Our target is a probable peptidyl-prolyl cis-trans isomerase from Brucella abortus biovar 1: ADPENTVILKLKDGDVALEIRPDLAPKHVAQIKKLVREGAYNGVAFHRVIPGFMAQTGDVKFGNMDKGFDAARVGTGGSNYPDLPAEFSKEPFVRGTVGMARSQNPNSANSQFFIMFDDGPFLNGQYTVVGKVVSGMDAVDKIKKGSEAENGAVKNPDKIIKATIEADTK

Our starting design is a 72-residue minibinder: MTFEKFLKFVEKYGKKNGVTDEEIQEALEDIKESYKLAEPQMKTDKDLKFFLLMILADYAPIGVPYKEILNN

Predicted complex (target, then binder):
């Protein structure tokens, strides 16, 4: 994979390599890369993790466990960069797909993203795909789960220990 | 849980939580369009459940309790 378009997430159970796809979502990918390079994702919780569905992270405002984690507000925050317009594509949501979280406004994604544990075709065409896991899915599978009854909210969540662009690690 | 039952919860809890009638109707219309696109691609009963949990997160101000998805 292209190192300039590979994000390495260090998790407690191993490294995860995400191939990000500027051909699918150029604005989303640019913003993610900027946030990664700024260190904004370092320490950020997997705050919403639904078994059999997906693990969500990337609330850089309220979800940073090293910098004032706000359990009441995590999930509602983003970066100081503008919200992103939808970049829907025909890329399907399958196990390992990385999608961008958003509110009811399809043009509201910002910094939060989710990684699919299993196929989710009910999401196809309605959420922006930014990429996929290309290695380390076993570490993703071990991310601490929340319960469906709490819409995946996690007590004492796992965090992104560190996020880097692969090209920057040489 | 059926999609039609979920729409009734959107109306019930939207009113209970102070969302205006106009905003509730807009949400119902948008949710119906989203479901129309998603439903042909659903393959298992848990696909509907996960779709609805995503909708609840996206439409958090409506305030349908997550337990209604799981217990109905």

Let's walk around the site. The target offers a hydrophobic patch made of I50, F53, F114, P121, F122 and L123, which meets the binder's second and third helices. Target loops supply polar partners, including Q104, Q126 and Y127, while the stretch from E148 to N151 faces the third and fourth helices.

Every structure and binding outcome here is computed rather than measured. We compare each design with its parent, the best design up to that point.

## Design 1: F50N and F51M

Per the model, binding after F50N and F51M moves downward. Both sit in the third helix. Methionine still touches target F122, but the short, polar asparagine loses target I50 and G52. Leaving that surface uncovered is a plausible cost, though we cannot separate the two mutations.

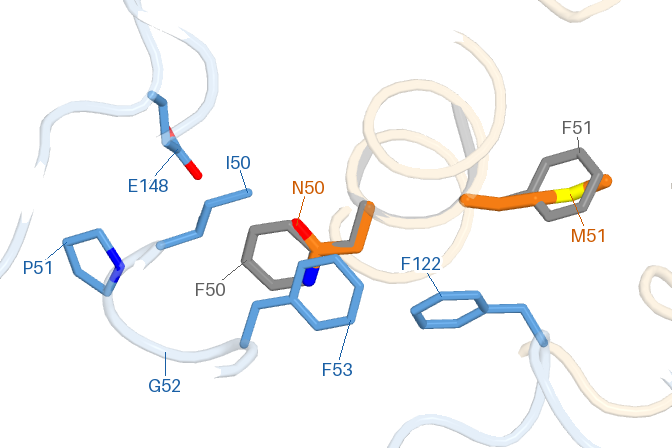
F50N and F51M near target I50, F53 and F122, with old side chains gray, new ones orange and target residues blue. Each close-up shows one of several predicted models, with close polar atoms joined by dashes; the description keeps to bonds found in a majority of the models.

## Design 2: L53N and D58N

L53N with D58N is a probable slight impairment. In the third helix, binder N53 still hydrogen-bonds to target R48 and N151, but leucine's backbone bonds and its packing against N151 are gone. Binder N58 keeps the bonds to target Q104 and Y127 while giving up a negative charge. Either change could be responsible.

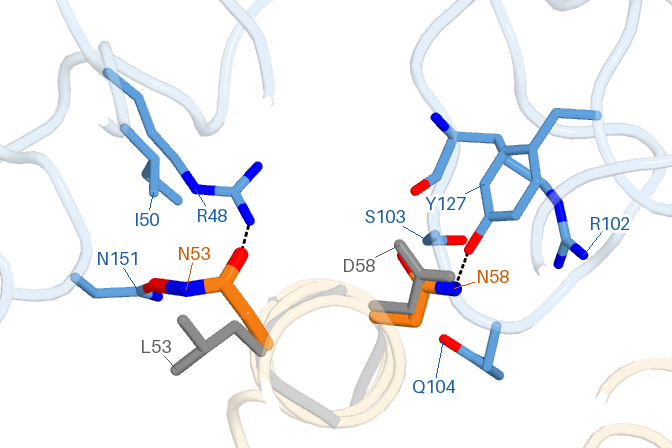
L53N and D58N near target R48, Q104, Y127 and N151.

## Design 3: S34R and F51W

We modify the binder through S34R and F51W, and its predicted affinity rises. On the second helix, serine bonds only to target Q126; the longer arginine also reaches Y127, despite the like charge of target R102 nearby. Tryptophan keeps the contact with target F122 using a larger ring. Either may help, and this design becomes the parent.

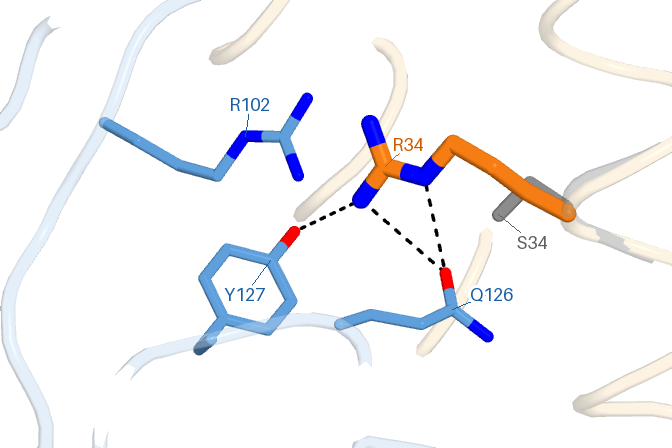
S34R beside target R102, Q126 and Y127.

## Design 4: K49R and F50K

After K49R and F50K, modelled binding moves neither up nor down. Arginine preserves the salt bridge to target E148. Lysine at 50 loses target I50, but lies against F53 and F122 and hydrogen-bonds to the G52 backbone. Its long hydrocarbon stem and polar tip may together make up for the ring. The parent stays.

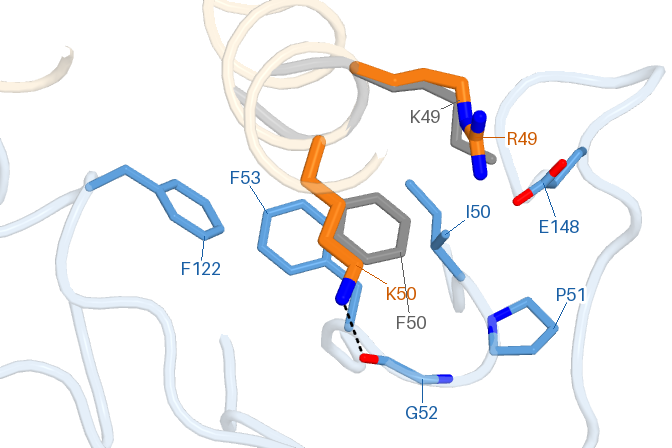
K49R and F50K near target G52, F53, F122 and E148.

## Design 5: D47Y

D47Y is a probable wash. The aspartate, on the third helix, already touches target F122, and tyrosine extends that to P121. Meanwhile binder Q41 loses its own contact with F122, so we may simply be trading one contact for another.

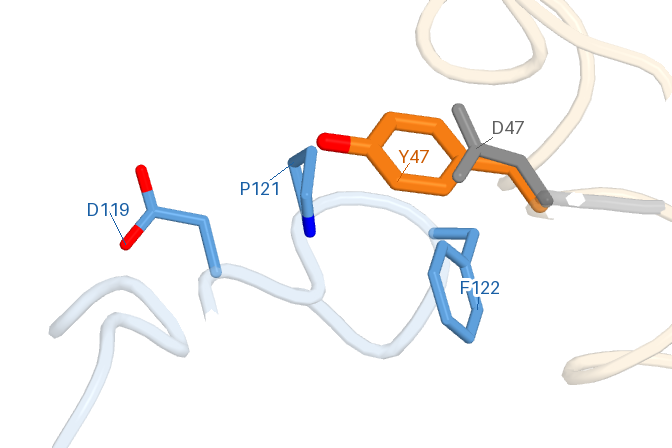
D47Y beside target D119, P121 and F122.

## Design 6: Q41Y, F50K and L70V

With Q41Y, F50K and L70V, predicted affinity rises slightly. Tyrosine takes over glutamine's contacts with target P121 and F122, both natural partners for an aromatic ring. Lysine again bonds to the target G52 backbone, and valine keeps leucine's contacts with target E148 and A149. We cannot credit any one mutation, and all three carry forward.

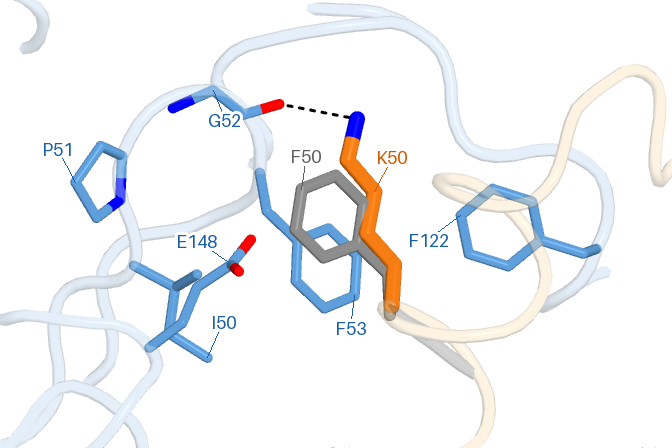
F50K near target I50, G52, F53 and F122.

## Design 7: D47F and K50F

Per the model, D47F and K50F send binding sharply downward. Binder F47 reaches target P121 and F122, but binder Y41 loses both, and M42 and position 50 also come away from F122. Lysine's backbone bond to the target goes too. Perhaps the added rings crowd this patch and displace their neighbours.

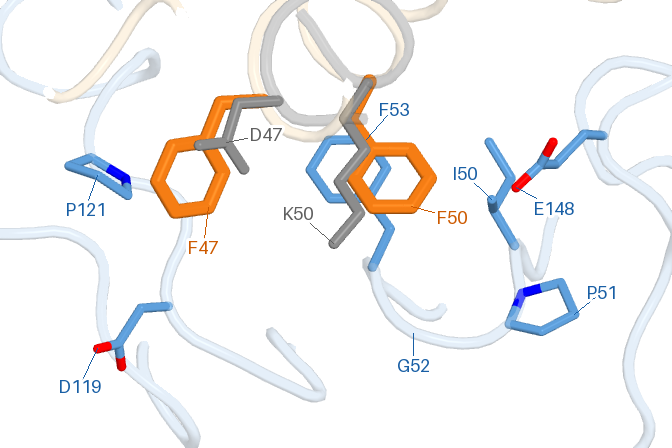
D47F and K50F near target I50, G52, F53 and P121.

## Design 8: Y66A

Y66A is a probable slight improvement. Removing this fourth-helix ring gives up target E150 while keeping N151. Elsewhere, binder K49 regains a salt bridge to target E148 that went missing in design 6, and binder L53 now touches E148 too. A smaller residue may let that loop settle against the third helix. This is our new parent.

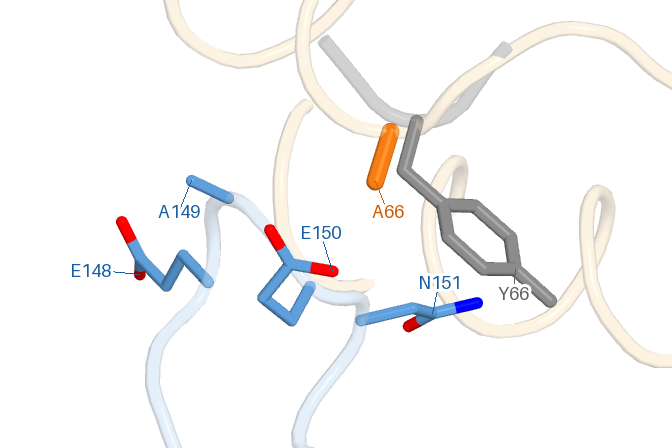
Y66A facing the target loop from E148 to N151.

## Design 9: R34Y and A66S

We introduce R34Y and A66S, and expected affinity falls slightly. Serine adds hydrogen bonds to the target backbone at A149 and N151. Tyrosine, however, only grazes the target, losing arginine's bonds to Q126 and Y127. That loss may outweigh whatever serine offers.

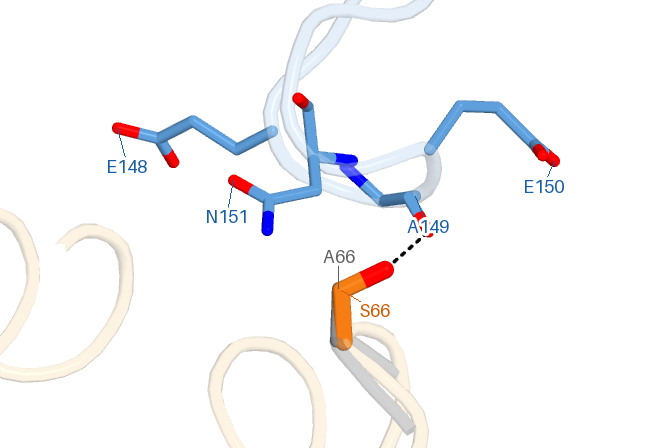
A66S beside target A149, E150 and N151.

## Design 10: A57L and Y59S

Computed binding moves downward after A57L and Y59S. Leucine presses against target R48, which alanine scarcely reaches, and binder L53 loses its backbone bond to that arginine. In the binder's following loop, serine gives up most of tyrosine's contact with target Q104. Either disturbance could explain the drop.

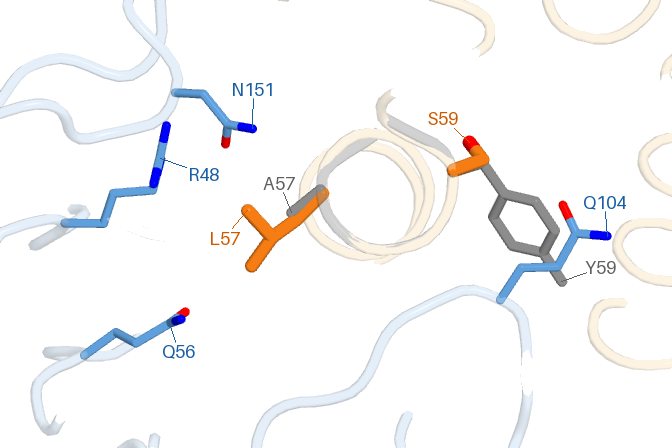
A57L and Y59S near target R48, Q104 and N151.

## Design 11: M42I and K50F

M42I with K50F is predicted to be a wash. Isoleucine, in a binder loop, largely loses methionine's contact with target F122. Phenylalanine trades lysine's hydrogen bond for packing on target I50 and G52, and here it keeps F122. This suggests that K50F alone does not account for design 7.

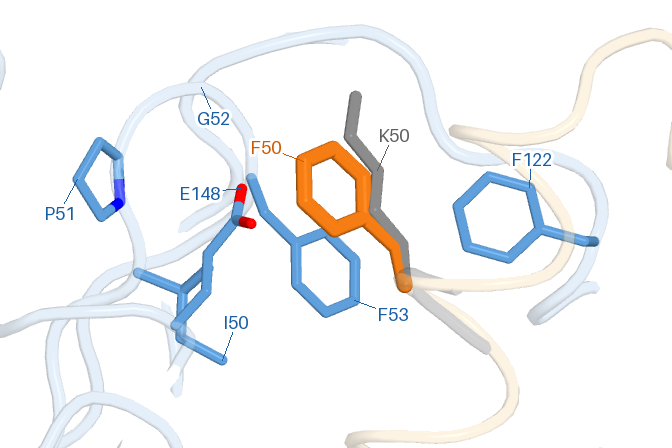
K50F near target I50, G52, F53 and F122.

## Design 12: R34S, D47E and D58Q

With R34S, D47E and D58Q, predicted affinity falls. Binder E47 and Q58 keep their predecessors' contacts. Serine lacks arginine's bonds to target Q126 and Y127, and binder W51 also loses a hydrogen bond to Q126. The contacts point toward position 34, without isolating it.

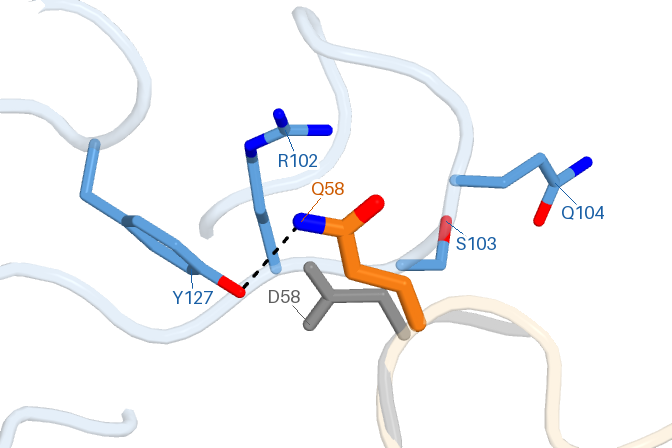
D58Q beside target S103, Q104 and Y127.

## Design 13: W51F

Per the model, W51F leaves binding about where it is. Phenylalanine still rests on target F122, but has no ring nitrogen to bond with Q126. Binder R34 picks up contacts with Q126, perhaps compensating. Tryptophan therefore looks dispensable here, which hints that arginine matters more in design 3.

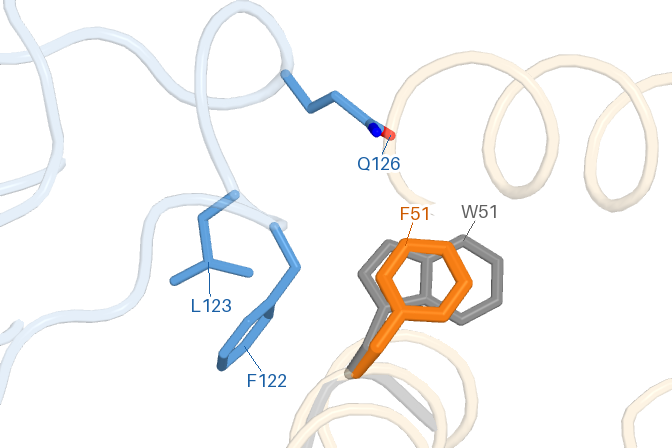
W51F near target F122, L123 and Q126.

## Design 14: L37Q and K49R

L37Q with K49R is a probable draw. On the second helix, leucine hardly meets the target, whereas glutamine bonds to its N124 backbone and lies against Q126. Arginine retains the salt bridge to target E148. The new hydrogen bond may do little more than replace one with water.

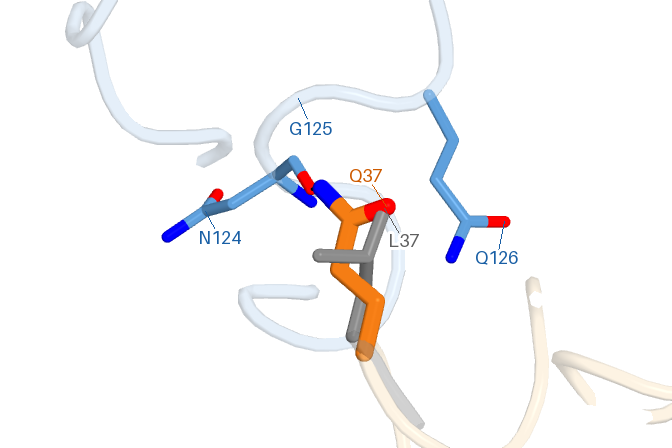
L37Q beside target N124, G125 and Q126.

## Design 15: W51F and D58Q

We combine W51F with D58Q, and expected affinity holds steady. Phenylalanine now only brushes target F122 and Q126. Glutamine keeps the bond to target Y127 and adds contact with R102, while the backbone bond to Q104 is lost. Since D58Q is tolerated here, R34S becomes a likelier cause of the drop in design 12.

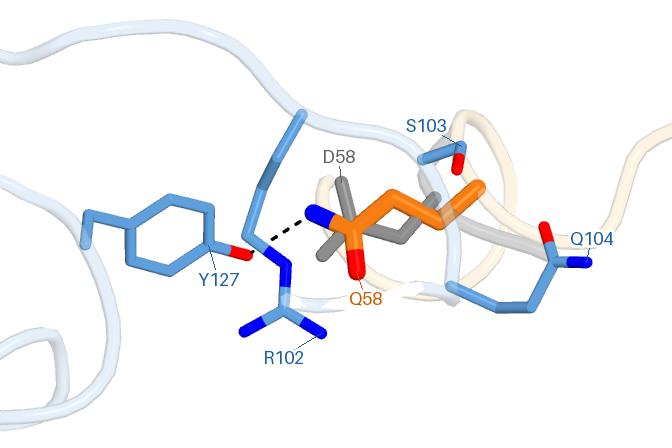
D58Q near target R102, S103, Q104 and Y127.

## Design 16: R34Y, L37Q and M42N

After R34Y, L37Q and M42N, modelled binding moves downward. Tyrosine and glutamine both meet target Q126, but arginine's bond to Y127 is gone, and asparagine makes little contact with target F122. Given that L37Q is tolerated in design 14, positions 34 and 42 are the more plausible causes.

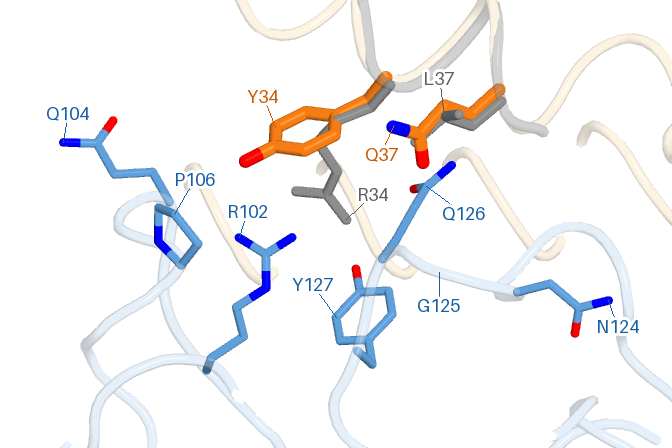
R34Y and L37Q near target R102, N124, Q126 and Y127.

## Design 17: Y41F and Y59Q

Y41F with Y59Q is a probable wash. Phenylalanine covers target P121 and F122 as tyrosine does, so the hydroxyl seems unnecessary. Glutamine maintains the contact with target Q104 that serine mostly loses in design 10, suggesting that position 59 benefits from reach more than from a ring.

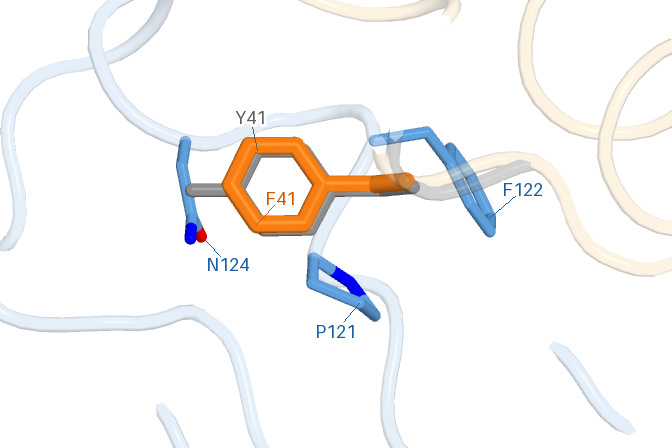
Y41F beside target P121, F122 and N124.

## Design 18: L37I, K50Y and L56I

With L37I, K50Y and L56I, predicted affinity holds steady. Tyrosine spans target I50, G52, F53 and F122, bonding to the target backbone at P51 where lysine uses G52. Binder I37 stays peripheral, while I56 gains contact with target N151. Losses elsewhere, including binder M54's contact with target L123, may offset these additions.

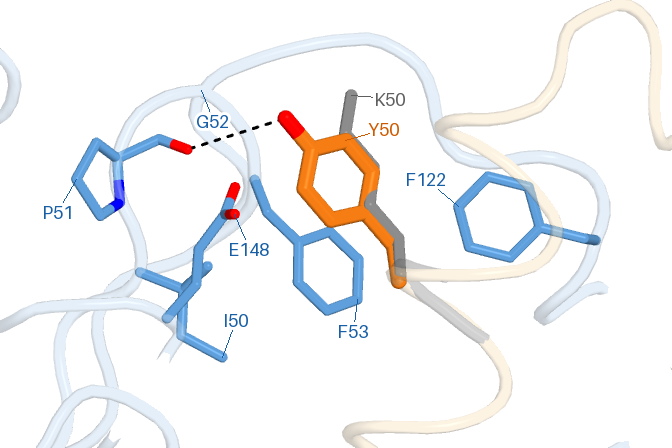
K50Y near target I50, P51, F53 and F122.

## Design 19: L53H

Per the model, binding after L53H moves neither up nor down. Histidine keeps leucine's backbone bonds to target R48 and N151 and adds a side-chain bond to N151. Binder K49 loses its salt bridge to target E148, so the two effects may cancel. The parent stays.

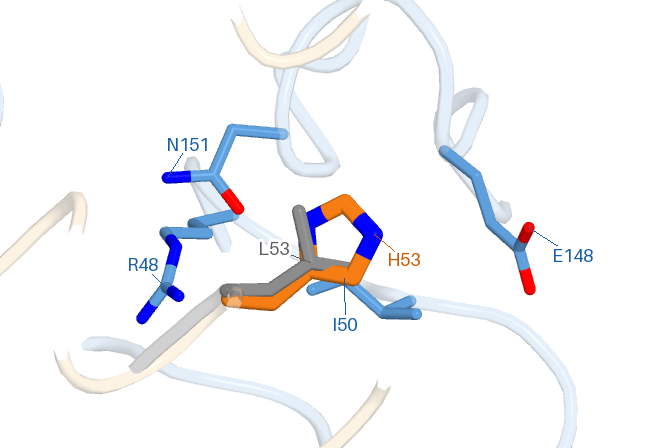
L53H among target R48, I50, E148 and N151.

## What this target wants

The best of the series is design 8, which carries S34R, Q41Y, F50K, F51W, Y66A and L70V and is predicted to bind far better than the start: MTFEKFLKFVEKYGKKNGVTDEEIQEALEDIKERYKLAEPYMKTDKDLKKWLLMILADYAPIGVPAKEIVNN

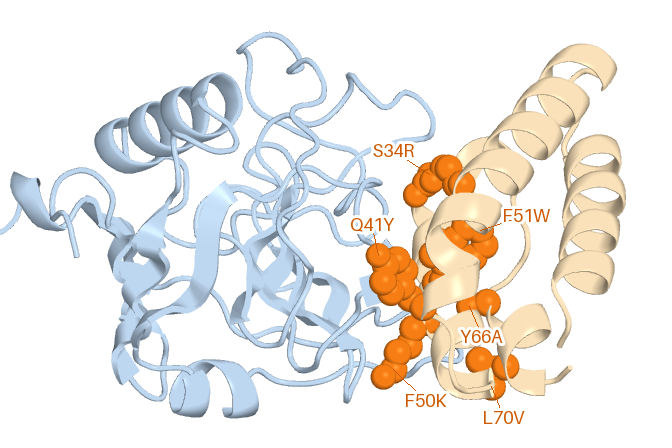
The whole final complex, with the target pale blue, the binder pale orange and side chains that differ from the start as orange spheres.

This interface is modelled with confidence. The predictions favor covering the target's hydrophobic patch with aromatic rings at binder positions 41 and 51 and a long or aromatic side chain at 50, where lysine, phenylalanine and tyrosine can all serve. Binder M54 lies against target F53, F114, L123 and Y127, although no design tests it.

Along the polar loops, they favor arginine at binder position 34, reaching target Q126 and Y127; every design that replaces it fares worse, always alongside other mutations. They also favor aspartate or glutamine at 58 to bond with target Y127, enough length at 59 to meet target Q104, and leucine or histidine at 53 with its backbone bond to target R48 intact. At 66, alanine has a slight edge over tyrosine.

What to avoid is less certain, because it comes from combined mutations: short polar residues at 42, 50, 53 or 59, extra bulk at 57, and above all phenylalanines at both 47 and 50 alongside binder Y41. Added contacts often leave predicted binding unchanged, so with each new side chain, check what its neighbours give up.